# Designing a minibinder for a TraR/DksA family regulator

The target is a TraR/DksA family transcriptional regulator from a Verrucomicrobiae bacterium.

Target sequence: MTADTLQAYKQRLEAQLGEIRRAVSEHDQGLRDSHSTTVDFTGPDRASELEGLEVENRVLDSEENLIAKIEHALGRIDSGAYGLCEGCGEPIPEARLDAKPSVSLCVDCQSEKEAAEG

Starting binder: PPLSPAERFERGADALKRYLDENGPNVDPKKALEVARDAMGEVMLRRAFAGAKDPENMSAERKLRYLRAFFSN

Predicted structure:
């Protein structure tokens, strides 16, 4: 993968991360970013705080799962491992990365994971 | 302005998900593939399958499984 292509994926991931974080801050009234704006140090575990907020956490869990995948992909860019399947080690096709730059599995490994889950 | 490749893939993924959610586990794979194709275009559908081994020899059922995994995060 060329350095220009890698930089383009990095820029897309950073833009997506910023957009999702902004949307979480603006739309999550039930969680209230007050846990993060009032006193972050009184919440020793952000995931634990979110679980205490039942029904509203369902939407935030979906967004936080995507955030985690984006951050993982960015970390792989920094380490030089981006674009390699974590299941089999083969290159992930660029079409799949174009569709979902946050993925860490090729289509075959993703398909096997989903088949095992039922 | 024309949609980006990412936006076209997103349209295909959204249309496929809605179709599968509405029609349950016994969908016709050919119809599901047509729904995705109509939403994102034939060019993008071909690009999605470009990474598959022998895409022209895949059954419709196998193509649908592949496409669902292709859109999974």
């Amino acid at each position: 993968m060329t350095a220009d292509t890698l930089q383009a994926y990095k820029q897309r991931l950073e833009a997506q991360l910023g957009e999702i974080r902004r949307a979480v801050s603006e739309h999550d009234q039930g969680l209230r970013d007050s846990h993060s704006t009032t006193v972050d140090f009184t919440g020793p575990d952000r995931a634990s705080e979110l679980e205490g907020l039942e029904v509203e956490n369902r939407v935030l869990d979906s967004e936080e799962n995507l955030i985690a995948k984006i951050e993982h992909a960015l970390g792989r860019i920094d380490s030089g491992a981006y674009g390699l399947c974590e299941g089999c080690g083969e290159p992930i096709p660029e079409a799949r990365l174009d569709a979902k730059p946050s993925v860490s599995l090729c289509v075959d490994c993703q398909s096997e994971k989903e088949a095992a889950e039922g | 302005p024309p949609l980006s490749p990412a936006e076209r893939f997103e349209r295909g993924a959204d249309a496929l998900k809605r179709y599968l959610d509405e029609n349950g586990p016994n969908v016709d794979p050919k119809k599901a593939l047509e729904v995705a194709r109509d939403a994102m275009g034939e060019v993008m559908l071909r690009r999605a399958f470009a990474g598959a081994k022998d895409p022209e020899n895949m059954s419709a059922e196998r193509k649908l499984r592949y496409l669902r995994a292709f859109f999974s995060n």

All structures and outcomes here are computed predictions, not measurements of binding.

## Candidate 1

Q: In binder helix 4, A69 touches target Q110 and S111, while F70 rests against target A95, R96, A99 and V107. Both backbones hydrogen-bond to R96. What does A69L/F70Y do?

A: Predicted binding is much weaker than for the start, with no reliable docking. The larger side chains may crowd this patch, though either could be responsible.

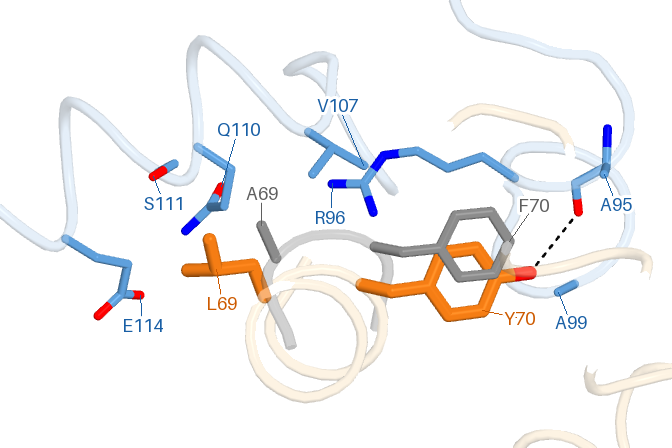
A69L/F70Y beside target R96, V107 and Q110, with old side chains gray, new ones orange and target residues blue. In every panel, a dashed line is a polar contact in that particular model; some don't hold up in repeat predictions, and the text doesn't count them.

## Candidate 2

Q: Also in helix 4, binder R65 grazes target S111, and F71 grazes target R96 and K100. How does R65P/F71W fare?

A: It scores far below the start and finds no dependable placement. Proline may disrupt the helix, although tryptophan's bulk could also matter.

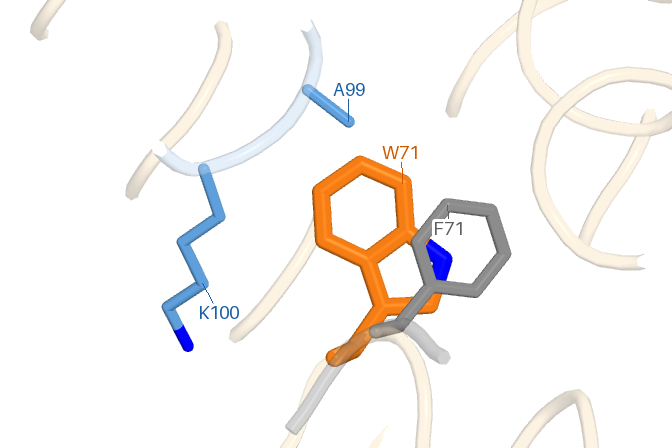
F71W near target A99 and K100.

## Candidate 3

Q: Binder R8, in helix 1, and P55, in a loop, make no lasting target contact. Does R8Y/P55Y matter?

A: Predicted affinity increases, and this becomes the running best. Neither tyrosine engages the target steadily, so contacts do not explain the gain.

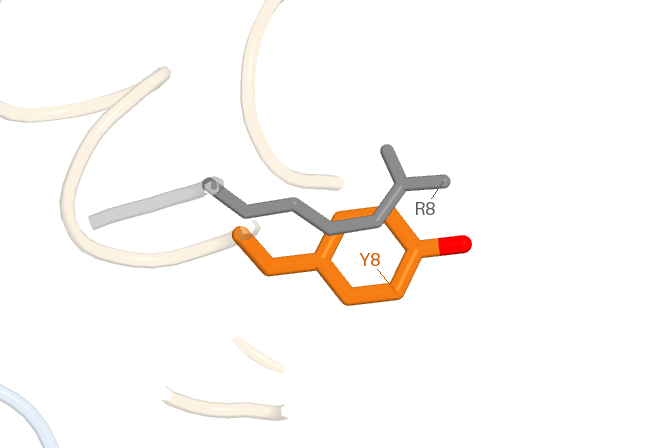
R8Y, with no target residue close enough to draw.

## Candidate 4

Q: Binder P5, in helix 1, brushes target D98, while A69 and F70 sit against the patch around target R96. What follows from P5N/A69Y/F70W?

A: The modelled interface deteriorates sharply, leaving no trustworthy arrangement. As in candidate 1, positions 69 and 70 both grow, which again suggests crowding.

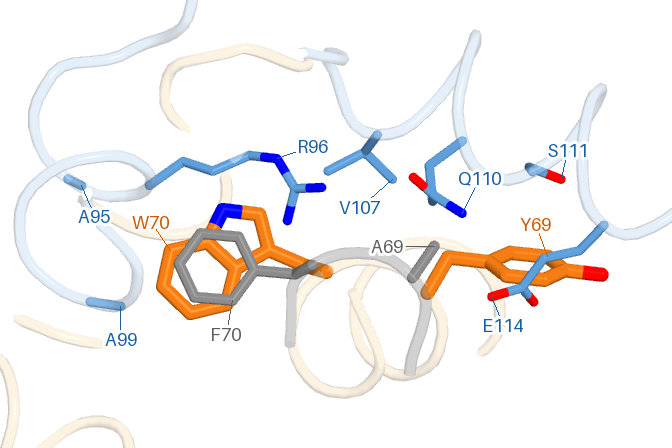
A69Y/F70W beside target R96, A99, V107 and Q110.

## Candidate 5

Q: Binder R47, in helix 3, starts out salt-bridged to target D98. Y66, in helix 4, leans on target V107, and F71 skims target R96 and K100. What about R47A/Y66A/F71K?

A: The combination is predicted to be very harmful, and docking becomes uncertain. Removing two aromatic rings and a charge may cost too much, but their shares are inseparable.

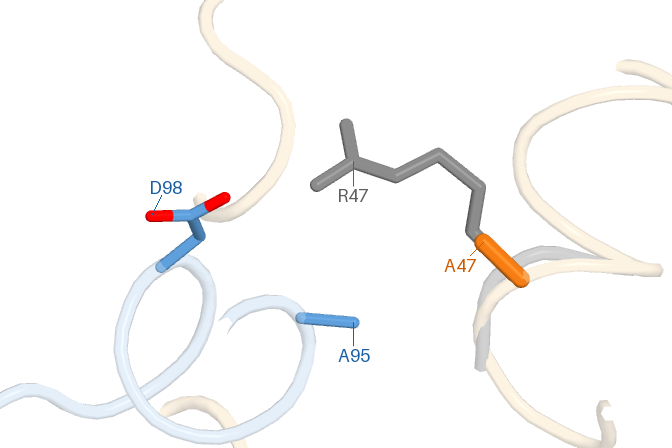
R47A near target A95 and D98, overlaid on the earlier pose.

## Candidate 6

Q: Binder F9, in helix 1, lies against target A95, D98 and A99. Y66 meets target V107, and F71 sits at the rim. How does F9W/Y66H/F71L compare?

A: It scores far below the running best, without a credible binding position. Tryptophan may be too large, or histidine too polar to cover valine well.

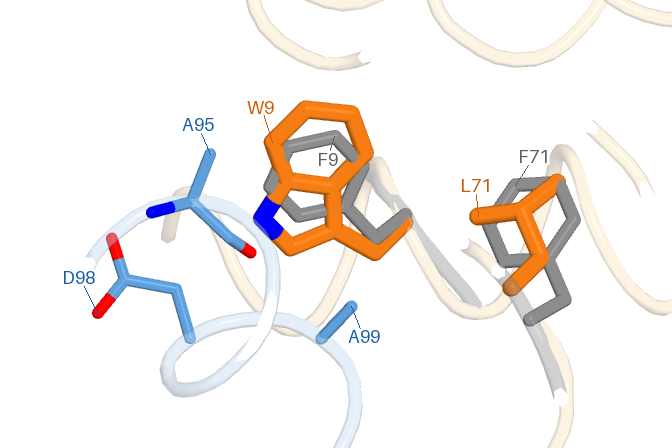
F9W/F71L near target A95, D98 and A99, overlaid on the earlier pose.

## Candidate 7

Q: Binder A6, in helix 1, lightly touches target R12 and D98, as F71 does target R96 and K100. What happens with A6Y/F71E?

A: Predicted affinity decreases steeply, and no reliable complex emerges. Tyrosine may not fit at position 6, or glutamate may poorly replace the ring at 71.

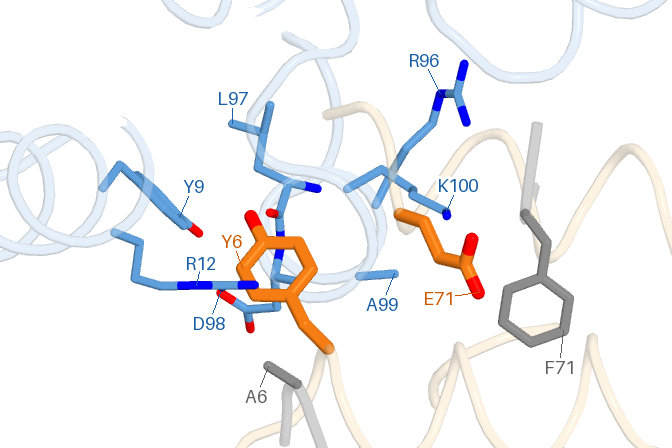
A6Y/F71E near target R12, D98 and K100, overlaid on the earlier pose.

## Candidate 8

Q: The binder's last residue, N73, touches target K69, hydrogen-bonding to it through the backbone and also to target S102. P5 and F71 make only glancing contacts. What does P5V/F71M/N73E do?

A: Predicted binding is far weaker, with the binder's placement unresolved. Glutamate could attract lysine but may be too long here; the other mutations cloud the cause.

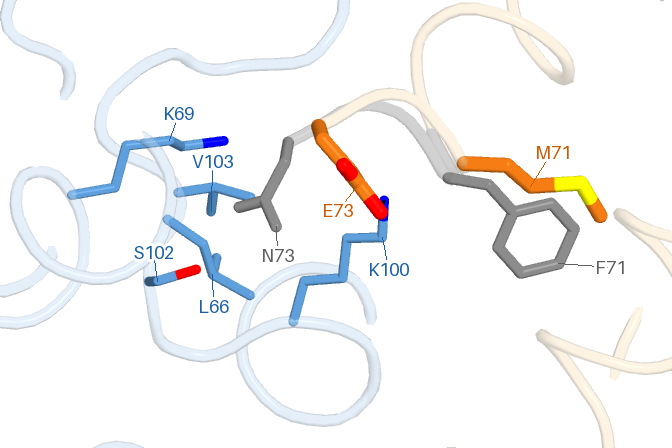
F71M/N73E near target K69, K100 and S102.

## Candidate 9

Q: Binder F9 covers target A95, D98 and A99, while A13 in helix 1 and V27 in a loop have no steady partner. How does F9Y/A13G/V27A fare?

A: The modelled interface improves, giving a new running best. Y9 keeps the same partners, P5 settles against target D98, and F71 against target A99. The salt bridge from binder R47 to D98 disappears, so it seems dispensable. A subtle reseating may explain the gain, but no single mutation can be credited.

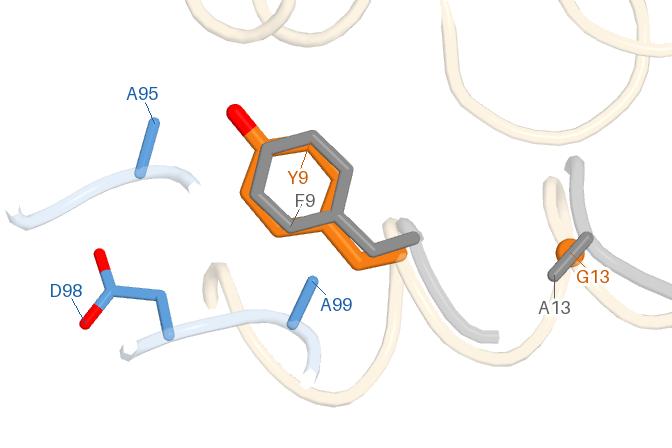
F9Y/A13G near target A95, D98 and A99.

## Candidate 10

Q: Binder G13 makes no stable contact. S72, in the tail, touches target Q110 and hydrogen-bonds to target E114 and, through its backbone, R96. What is the effect of G13A/S72H?

A: It scores far below the running best. H72 retains those interactions and adds packing against E114, so the contacts leave the drop unexplained. Restoring A13 may contribute.

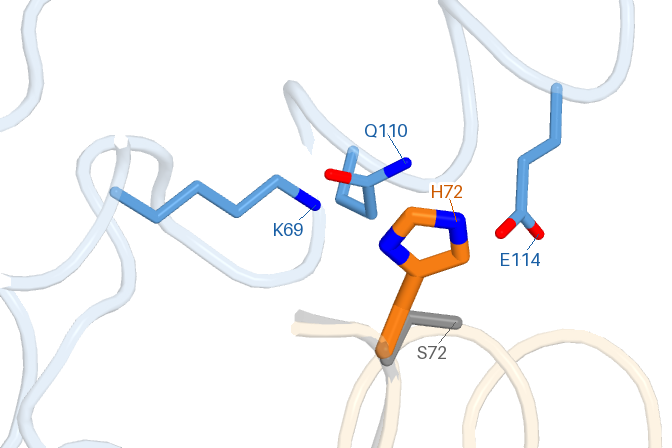
S72H near target K69, Q110 and E114.

## Candidate 11

Q: Binder F70 nestles among target A95, R96, A99 and V107, and F71 now rests on A99. What does F70I/F71E do?

A: The modelled interface deteriorates badly, with no convincing docking. Losing both rings probably leaves this largely nonpolar patch poorly covered.

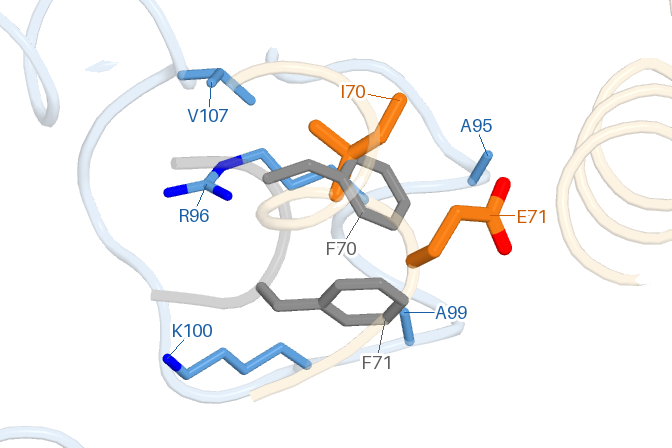
F70I/F71E near target R96, A99 and V107.

## Candidate 12

Q: Binder S72 contacts target R96, Q110 and E114, while N73 holds a backbone hydrogen bond to target K69. How does S72N/N73D compare?

A: Predicted binding is weaker. N72 adds packing on E114, and D73 gains a salt bridge to K69, packing on K69 and target V103, and a hydrogen bond to target S102. However, binder F71 loses its hold on target A99. The exposed polar gains may not repay that loss.

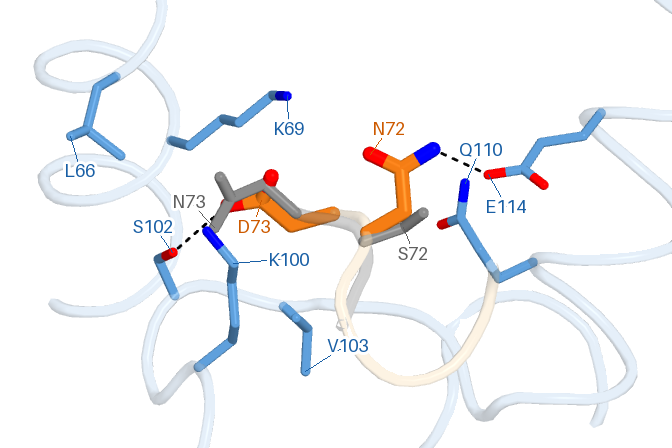
S72N/N73D near target K69, S102, V103 and E114.

## Candidate 13

Q: Binder Y9 lies across target A95, D98 and A99, and S72 hydrogen-bonds to target R96 and E114. What follows from Y9L/S72W?

A: The pair is predicted to be very harmful, yielding no dependable complex. Leucine lacks the ring's flat face, and tryptophan may overfill serine's place.

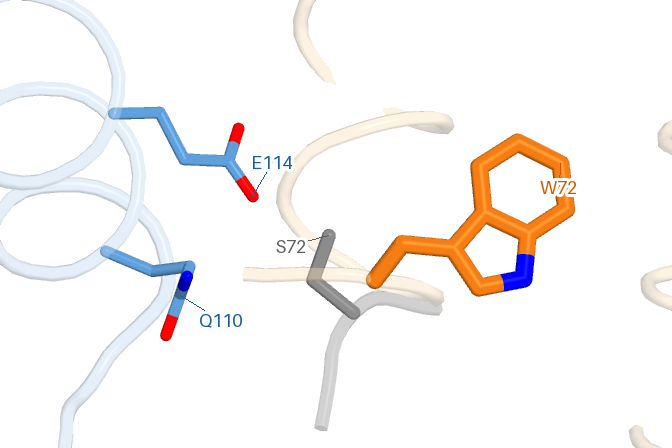
S72W near target Q110 and E114, overlaid on the earlier pose.

## Candidate 14

Q: Binder R47 now just brushes target A95. A69 touches target S111 and bonds through its backbone to target R96, while F71 rests on target A99. What about R47H/A69V/F71Y?

A: Predicted affinity increases, and these mutations join the running best. V69 keeps the backbone bond and packs against target V107 and Q110 instead of S111. H47 and Y71 keep their predecessors' contacts, while binder S72 stops packing on Q110. Valine may fill space without crowding, though its effect is not isolated.

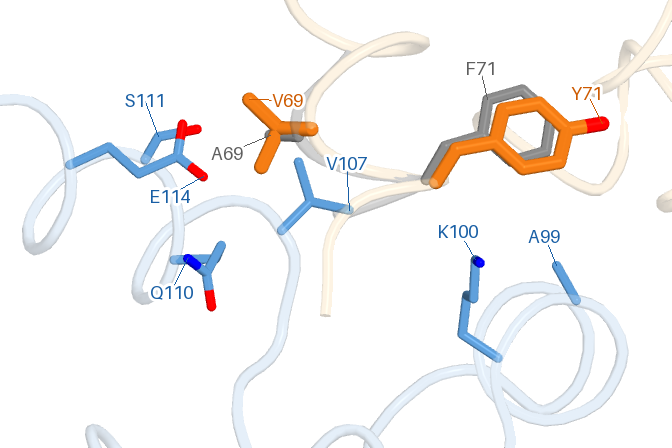
A69V/F71Y near target A99, V107 and Q110.

## Candidate 15

Q: Binder A6 grazes target R12 and D98, Y9 covers target A95, D98 and A99, and S72 bonds to target R96 and E114. How does A6S/Y9F/S72H fare?

A: It scores far below the running best. Yet S6 gains hydrogen bonds to R12 and the D98 backbone, F9 keeps the same partners, and H72 adds packing on E114. Contacts offer no explanation, but S72H is shared with candidate 10, making it a suspect.

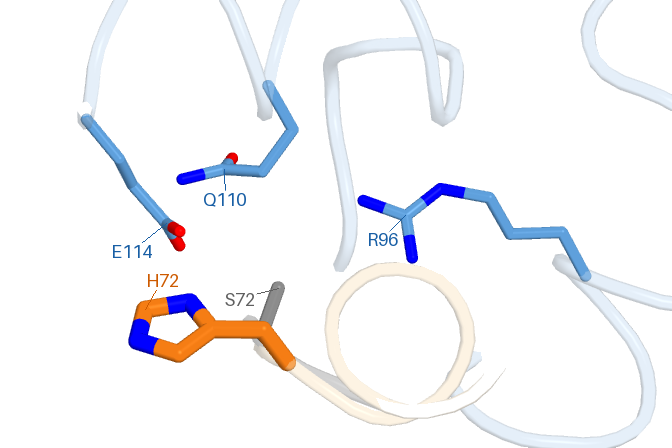
S72H near target R96, Q110 and E114.

## Candidate 16

Q: Binder A6 and Y9 sit by target D98, and N73 hydrogen-bonds to target K69 and S102. What does A6Y/Y9V/N73Q do?

A: Predicted binding is much weaker, and the docking is unreliable. Crowding at position 6, a lost ring at 9 or a longer side chain at 73 could each contribute.

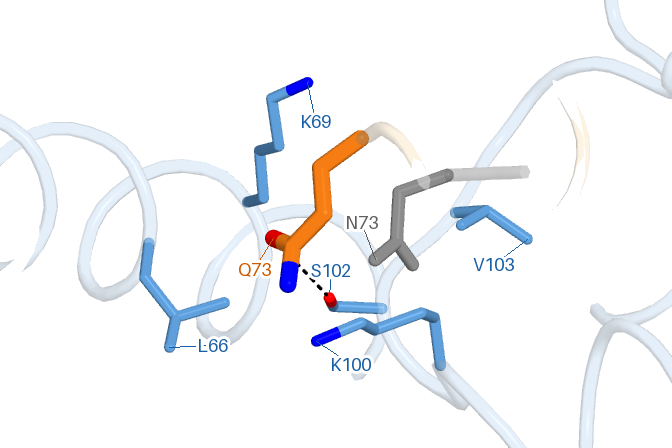
N73Q near target K69, S102 and V103.

## What the target wants

Candidate 14 is the overall best, scoring far above the start with a confidently modelled interface. It carries R8Y/F9Y/A13G/V27A/R47H/P55Y/A69V/F71Y.

Final binder: PPLSPAEYYERGGDALKRYLDENGPNADPKKALEVARDAMGEVMLRHAFAGAKDYENMSAERKLRYLRVFYSN

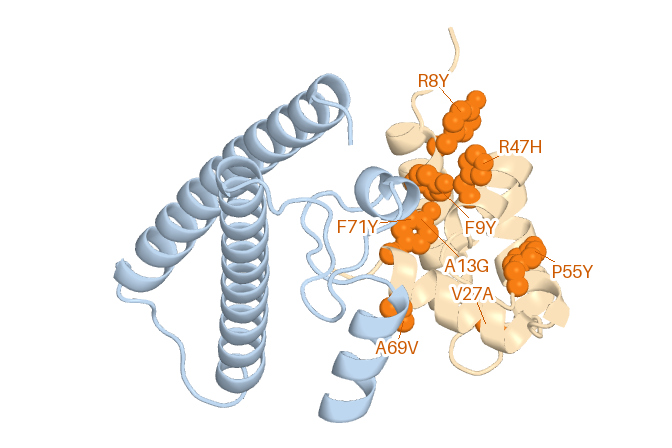
The final complex, with the target pale blue, the binder pale orange and side chains that differ from the start as orange spheres.

Every candidate combines mutations, so preferences at single positions are inferences. The predictions favor aromatic cover for target A95, A99 and V107, supplied by binder Y9, Y66, F70 and Y71. Beside these, they favor compact side chains: binder P5 against target D98, and V69 against target V107 and Q110.

They also favor keeping the backbone hydrogen bonds from binder positions 69, 70 and 72 to target R96. The tail does best with short, neutral polar residues: S72 for target E114, and N73 for target K69 and S102.

The predictions disfavor enlarging binder positions 69 and 70 together, removing the rings at 9, 66, 70 or 71, adding bulk at 6 or 72, and placing proline within helix 4. Extra hydrogen bonds or salt bridges do not by themselves ensure stronger predicted binding.